# Mutational analysis of a minibinder against pyridoxine 5'-phosphate synthase

The target is pyridoxine 5'-phosphate synthase.

Target sequence: MSIYLGVNIDHIATIRQARGTHYPSPIEGALLCEQSGADSITLHLREDRRHIQDADVEILREKLTTKMNLEMATTNEMIAIAGKIKPEDCCLVPEKREELTTEGG

Starting binder sequence: RRVSVEMPWTLEGGRKVTGRVTVTVDEDDELVATPEALDENGDGNLVVYVSARYTPREDRVDVNIAVLPEDEAGIEFDDDDDDWEEIIVRVR

Co-folded model of the target and the binder:
């Protein structure tokens, strides 16, 4: 009996964007996670594109062998992207627009 | 029960490490994540950041992992979702 394993690659993309380079590659990371036991890959395409970029979603749609779980806000732009990409799962999430730390609950 | 995943990381300067997370879920549905970093050059002093959660109804673990050298640990990770357990471990 195996636990289902989902791997989120948003942190990989955050590091890449912070460095301003091509590495670490969320694409490479996702594909290696699939080889190492991931059952699905999760990525959140934010309206502000602070980590995952549109190209990451497009390339992963073509290269993943497992399921894609695309997280997004409920905007017309993101709904249109989901319709084009056709991820296996689409998860609607709230986005912290100004990166404010929420204190307490 | 347990699952694990590995992924490569390219650090600043092109240095490569392998990050690994092993997640164990006990009989009370409590999650323990054990991050590791396998540094080919053995410099050590890495910080591994893990967000993890277990969804009992689906028998599902989700993980998000980042590996950084300690002197680059100023990068902020911010999840929009509040139900993750966040673990930061210094690996030497």

Every structure and every effect on binding described here comes from computation, and none has been measured.

1. The binder mutations Asn64Leu/Glu72Gln are predicted to weaken binding relative to the starting design, the first baseline. Leu64 still lies against target Asn8 and His11 but loses the asparagine's hydrogen bonds to them, while uncharged Gln72 gives up a salt bridge to target Arg19. Either loss could be responsible.

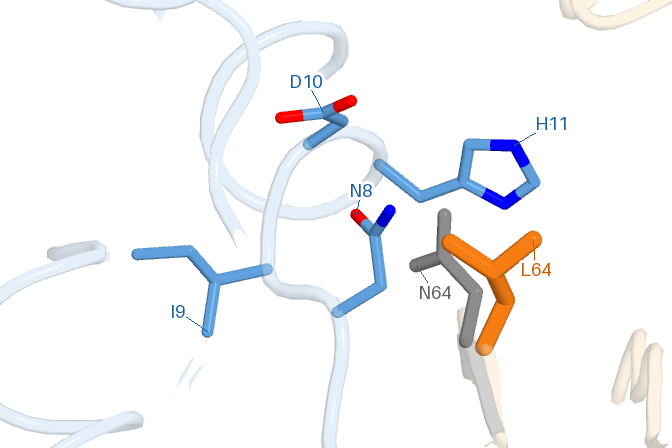
Asn64Leu near target Asn8 and His11, with the old side chain gray, the new one orange and target residues blue. Dashes in these pictures mark polar contacts in a single prediction; the text goes by what most predictions agree on, which may be fewer bonds.

2. Tyr49Ile/Ile87Phe is predicted to be beneficial and becomes the baseline. These positions, on binder strands 4 and 6, make no lasting contact with the target before or after mutation, so the contacts do not explain the gain.

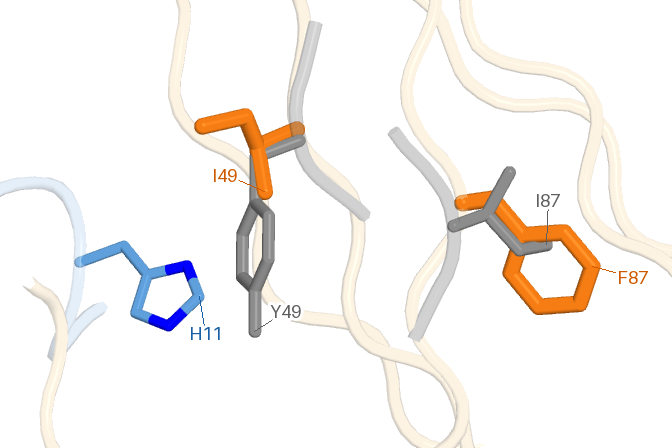
Tyr49Ile/Ile87Phe, shown with target His11.

3. For Val25Trp/Asp62Gln/Ala66His/Glu72Trp, the predicted effect is strongly negative. No reliable complex emerges, leaving only the old contacts to interpret. Binder Val25 rests on target Ile3, and binder Ala66 on target His11, where larger rings may not fit. Trp72 also cannot form the salt bridge to target Arg19.

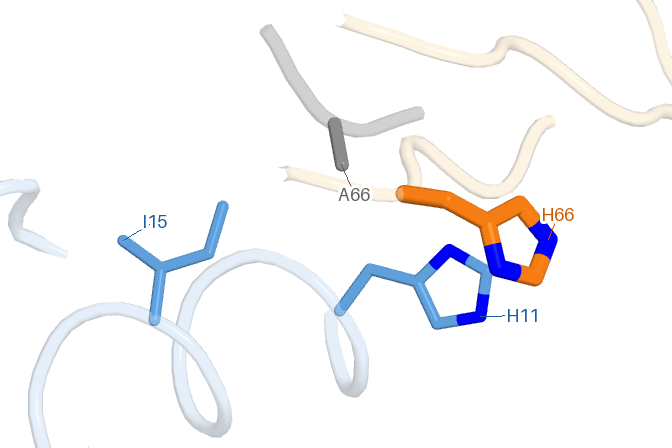
Ala66His near target His11 and Ile15, with the variant superimposed on the baseline pose.

4. Predicted affinity is much lower with Arg1Val/Arg60Val/Phe77Ser/Asp78Gln, and the binder's placement is uncertain. In the baseline, binder Arg60 contacts target Tyr4 and hydrogen-bonds to target Ser40. In a binder loop, Phe77 covers target His11, Thr14 and Ile15, and Asp78 pairs with target Arg50. The mutations probably remove polar and hydrophobic anchors together.

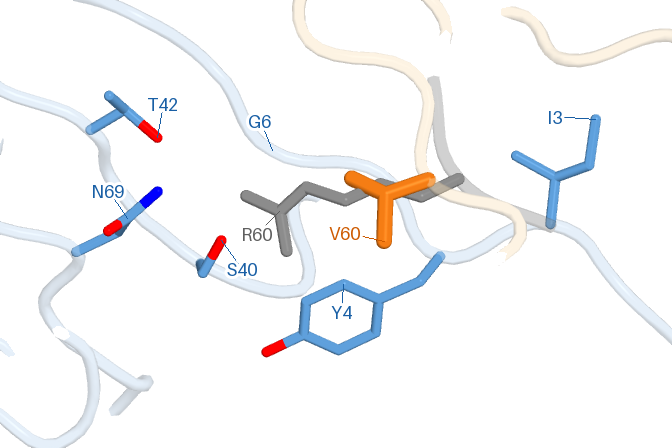
Arg60Val, shown with target Tyr4, Ser40 and their neighbors.

5. Gly13Val/Val63Asp is predicted to be highly deleterious, with no dependable bound structure. Binder Val63, on strand 5, lies against target Leu5 and Val7 while its backbone pairs with target Gly6 and Asn8. Burying a charge there is probably costly, although replacing the binder's flexible Gly13, near target Tyr23, may contribute.

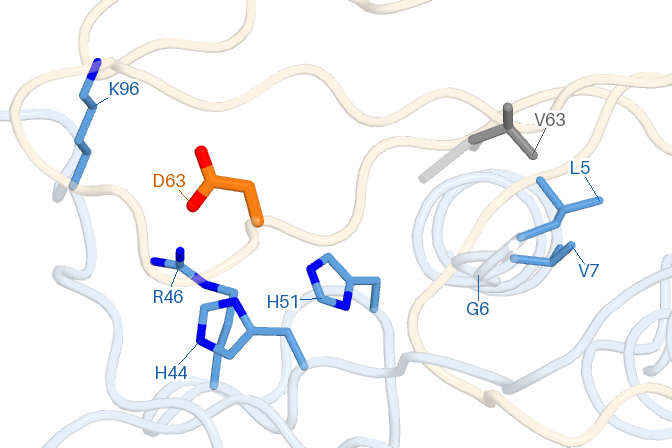
Val63Asp near target Leu5, Gly6 and Val7, with the variant superimposed on the baseline pose.

6. The Glu6His/Val63Tyr/Asn64Thr/Phe77Thr variant is far less likely to bind, by the model, and cannot be placed with confidence. Tyr63 may crowd target Leu5 and Val7, Thr64 may not reach target Asn8, and Thr77 lacks the ring that covers the target helix. Binder Glu6 bonds to target Ser36 through its backbone, so its side chain may matter less.

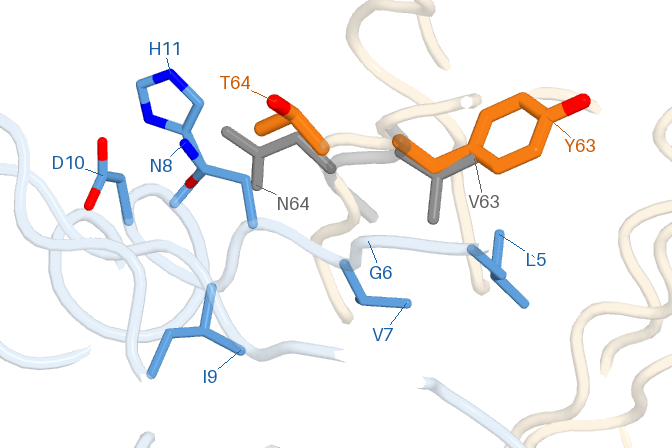
Val63Tyr/Asn64Thr, shown with target Leu5 through His11.

7. Val5Leu/Glu12Pro/Asp59Asn/Ile65Pro is predicted to strengthen binding and is carried forward. On strand 1, binder Leu5 keeps the valine's contacts with target Leu5, Val7 and Cys33 and also reaches target Ser36. Pro12 settles against target Arg19, which the glutamate only grazes. Asn59 adds a hydrogen bond to the backbone of target Ser2 and contact with target Ile3, while Pro65 remains peripheral. The fit appears closer, but no single mutation can take the credit.

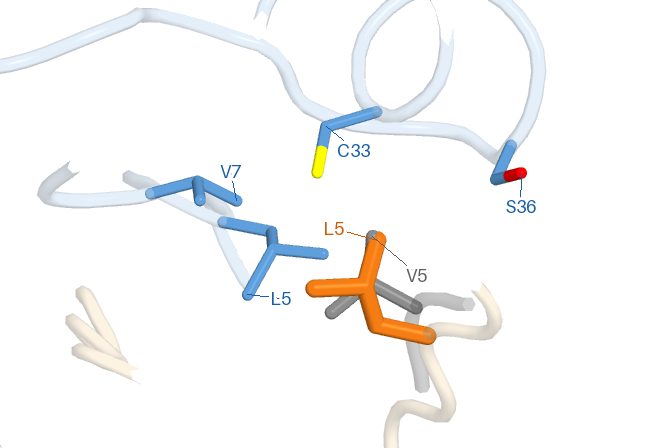
Val5Leu among target Leu5, Val7, Cys33 and Ser36.

8. Arg2Leu/Pro12Arg has a large negative predicted effect. The proline's close contact with target Arg19 gives way to a glancing one between like charges, a plausible penalty. Leu2 loses only a faint contact with target Ile3, and binder Met7 separates from target Ile12.

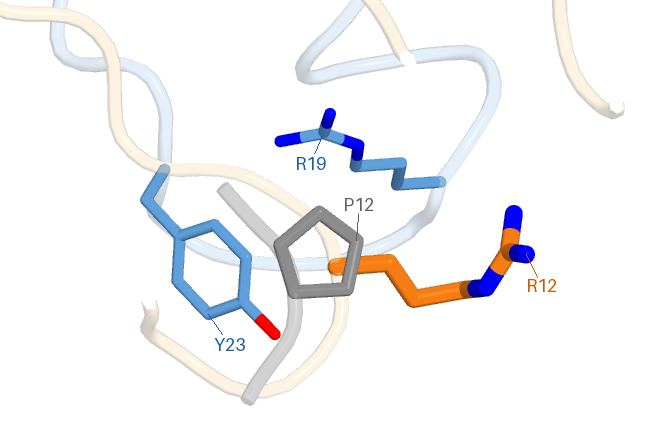
Pro12Arg near target Arg19 and Tyr23.

9. With Pro8Arg/Asn64Asp, predicted affinity is lower. Asp64 keeps a hydrogen bond to the backbone of target His11 but loses those to the side chains of target Asn8 and His11. It also sits near target Asp10, which probably repels it. Arg8 largely gives up the proline's hydrophobic contact with target Leu32.

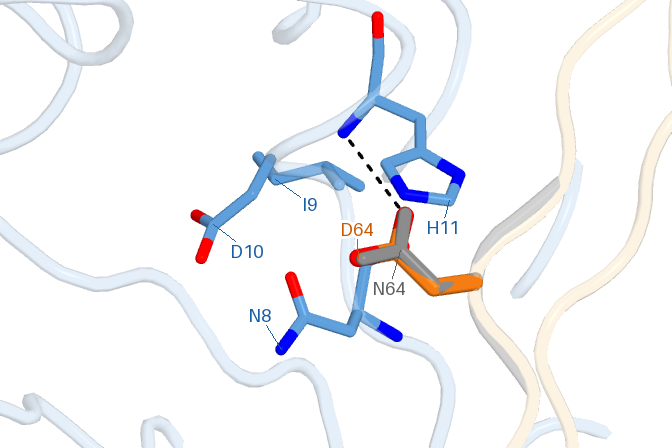
Asn64Asp near target Asn8, Asp10 and His11.

10. Pro65Ala/Glu86Arg is predicted to be deleterious. Position 65 only skims the target with either residue, and Arg86 gains just a faint contact with target His11. The cost may be indirect, since binder Arg1, Met7 and Val63 lose their packing with target Ile3, Ile12 and Val7, respectively.

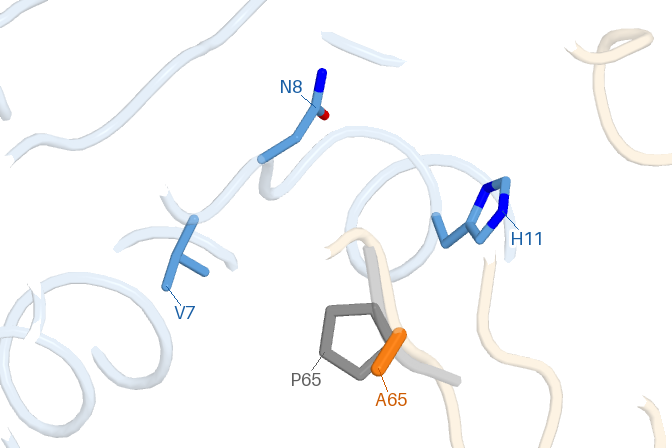
Pro65Ala near target Val7, Asn8 and His11.

11. Glu6Arg/Ser51Arg/Val61Leu/Glu76Tyr is predicted to weaken binding greatly. The contacts offer little explanation: positions 6 and 61 keep their backbone hydrogen bonds, Arg51 moves against target His11, and Tyr76 remains marginal. Leu61 contacts target Leu5 in place of Ile3, which might strain the strand pairing.

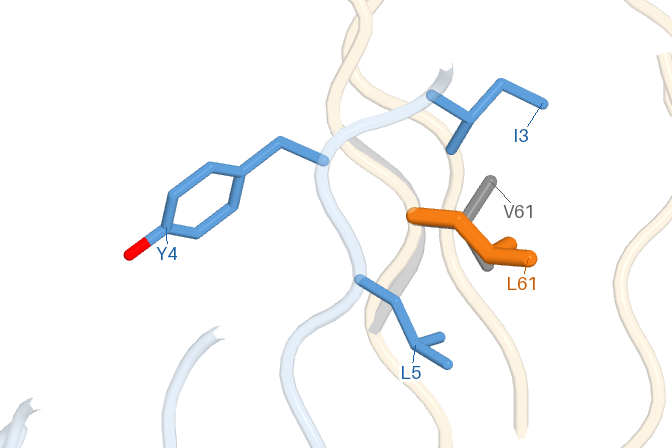
Val61Leu beside target Ile3, Tyr4 and Leu5.

12. The Asp62Ile/Ile75Leu/Asp79Ala/Asp80Lys variant is less likely to bind, by the model. Binder Asp80 forms a salt bridge with target Arg46 and hydrogen bonds with target His44 and the Lys96 backbone. Lys80 instead pairs with target Asp10 and Glu71. Ile62 and Leu75 add packing, and position 79 stays unengaged. The new contacts apparently do not make up for those lost.

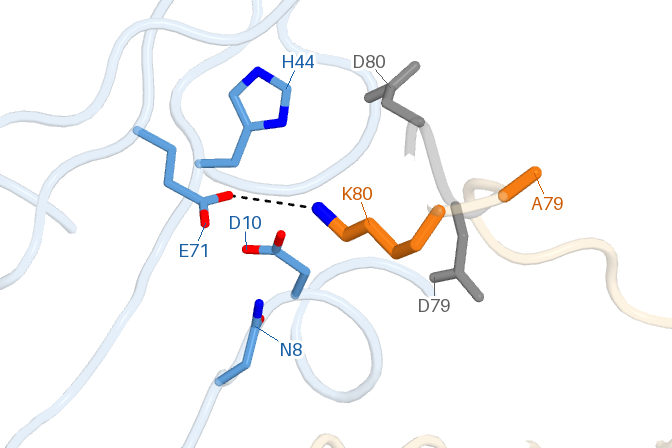
Asp79Ala/Asp80Lys near target Asp10, His44 and Glu71, with the old binder superimposed on the new pose.

13. The predicted effect of Arg2Ser/Ser51Asp is positive, and both mutations enter the baseline. On strand 4, Asp51 hydrogen-bonds to target His11, which the serine hardly reaches, while position 2 stays marginal. Binder Asp78 also gains a salt bridge to target Arg46 and a hydrogen bond to target His51. These polar contacts plausibly underlie the gain.

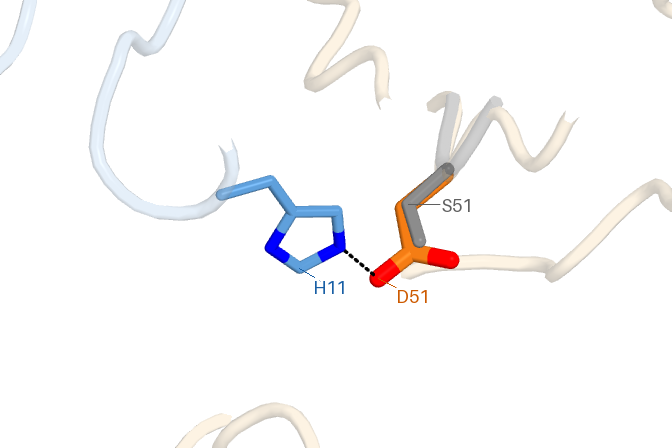
Ser51Asp beside target His11.

14. Arg53Lys/Pro65Ile lowers predicted affinity. Position 53 stays clear of the target and position 65 only brushes it, but binder Thr10 and Asp78 lose packing with target Tyr23 and Arg50, respectively. Together with trial 10, this suggests that proline helps shape the binder's strand 5, although neither trial isolates it.

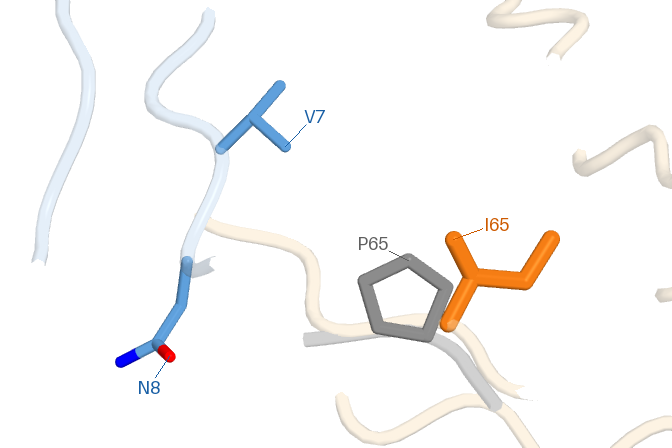
Pro65Ile near target Val7 and Asn8.

15. Asn59Asp/Leu68Ile is predicted to be about neutral, and the baseline is unchanged. Asp59 keeps its backbone pairing with target Tyr4 but loses contact with target Ser2 and Ile3, suggesting that those contacts add little. Ile68 rests on target Ile15 as the leucine does.

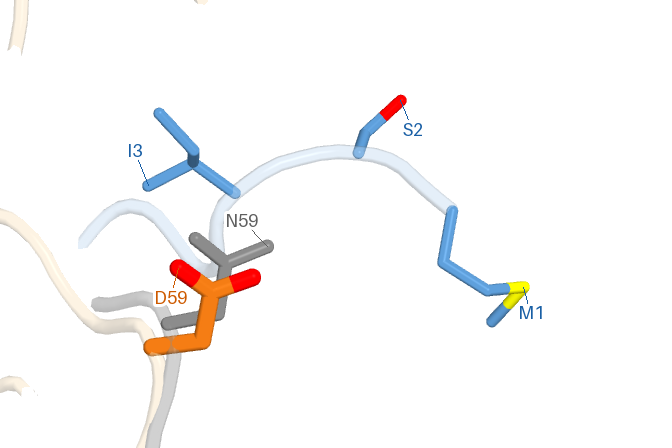
Asn59Asp near target Met1, Ser2 and Ile3.

16. Leu5Val/Asp51Ser is predicted to weaken binding. Val5 meets the same target residues as the baseline leucine (Leu5, Val7 and Cys33), whereas Ser51 loses the hydrogen bond to target His11. Binder Asp78 also loses its bond to target His51. The polar losses seem the likelier cause, though the smaller valine may contribute.

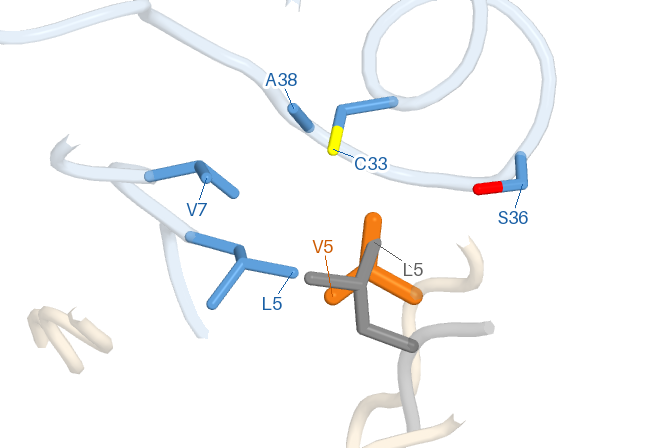
Leu5Val among target Leu5, Val7, Cys33 and Ser36.

17. For Phe77Tyr/Asp78Thr, the predicted effect is negative. Tyr77 preserves the ring's contacts with target His11, Thr14 and Ile15. Thr78 makes a backbone hydrogen bond to target Arg50 but forfeits the salt bridges to target Arg46 and Arg50 and the bond to target His51. Losing an acid beside this basic loop is the probable cost.

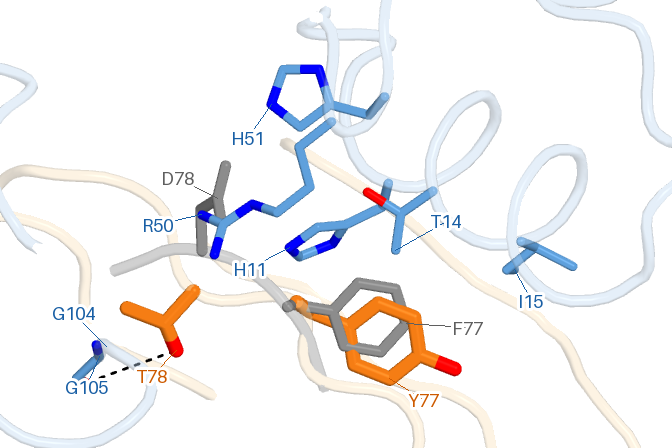
Phe77Tyr/Asp78Thr near target His11, Thr14, Ile15, Arg50 and His51.

The best design is the baseline from trial 13, which carries Arg2Ser/Val5Leu/Glu12Pro/Tyr49Ile/Ser51Asp/Asp59Asn/Ile65Pro/Ile87Phe. Its interface is modelled with confidence, and its predicted affinity is much higher than that of the starting design.

Final binder sequence: RSVSLEMPWTLPGGRKVTGRVTVTVDEDDELVATPEALDENGDGNLVVIVDARYTPRENRVDVNPAVLPEDEAGIEFDDDDDDWEEFIVRVR

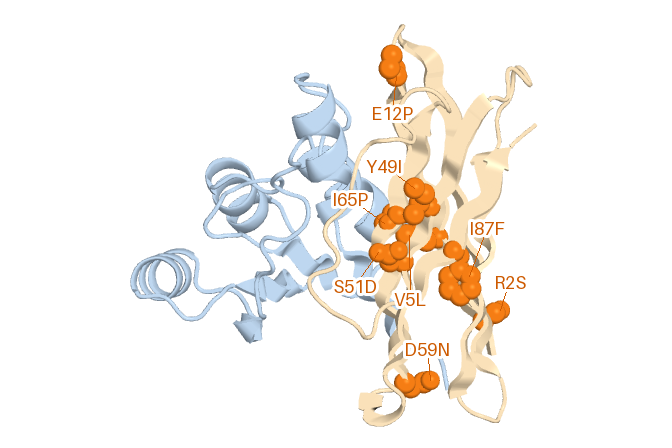
The final complex, with the target pale blue, the binder pale orange and side chains that differ from the start as orange spheres.

The predictions favor a binder that pairs its backbone at positions 59, 61 and 63 with target Tyr4, Gly6 and Asn8, with compact valines at 61 and 63. Hydrophobic binder residues Leu5, Met7 and Trp9 cover the patch around target Val7, Ile12 and Cys33. An aliphatic residue at binder position 68 and an aromatic one at 77 suit the helix around target Ile15.

The favored polar contacts are specific: binder Asn64 with target Asn8 and His11, binder Asp51 with target His11, and binder Glu72 with target Arg19. The binder's acidic Asp78, Asp80 and Asp82 complement target Arg46, Arg50 and Lys96. In the binder, the predictions disfavor bulk or charge at 63, an acid or hydrophobe at 64, loss of the acids at 78 and 80, and replacement of Pro12 or Pro65. Because every trial combines mutations, these preferences for individual positions remain inferences.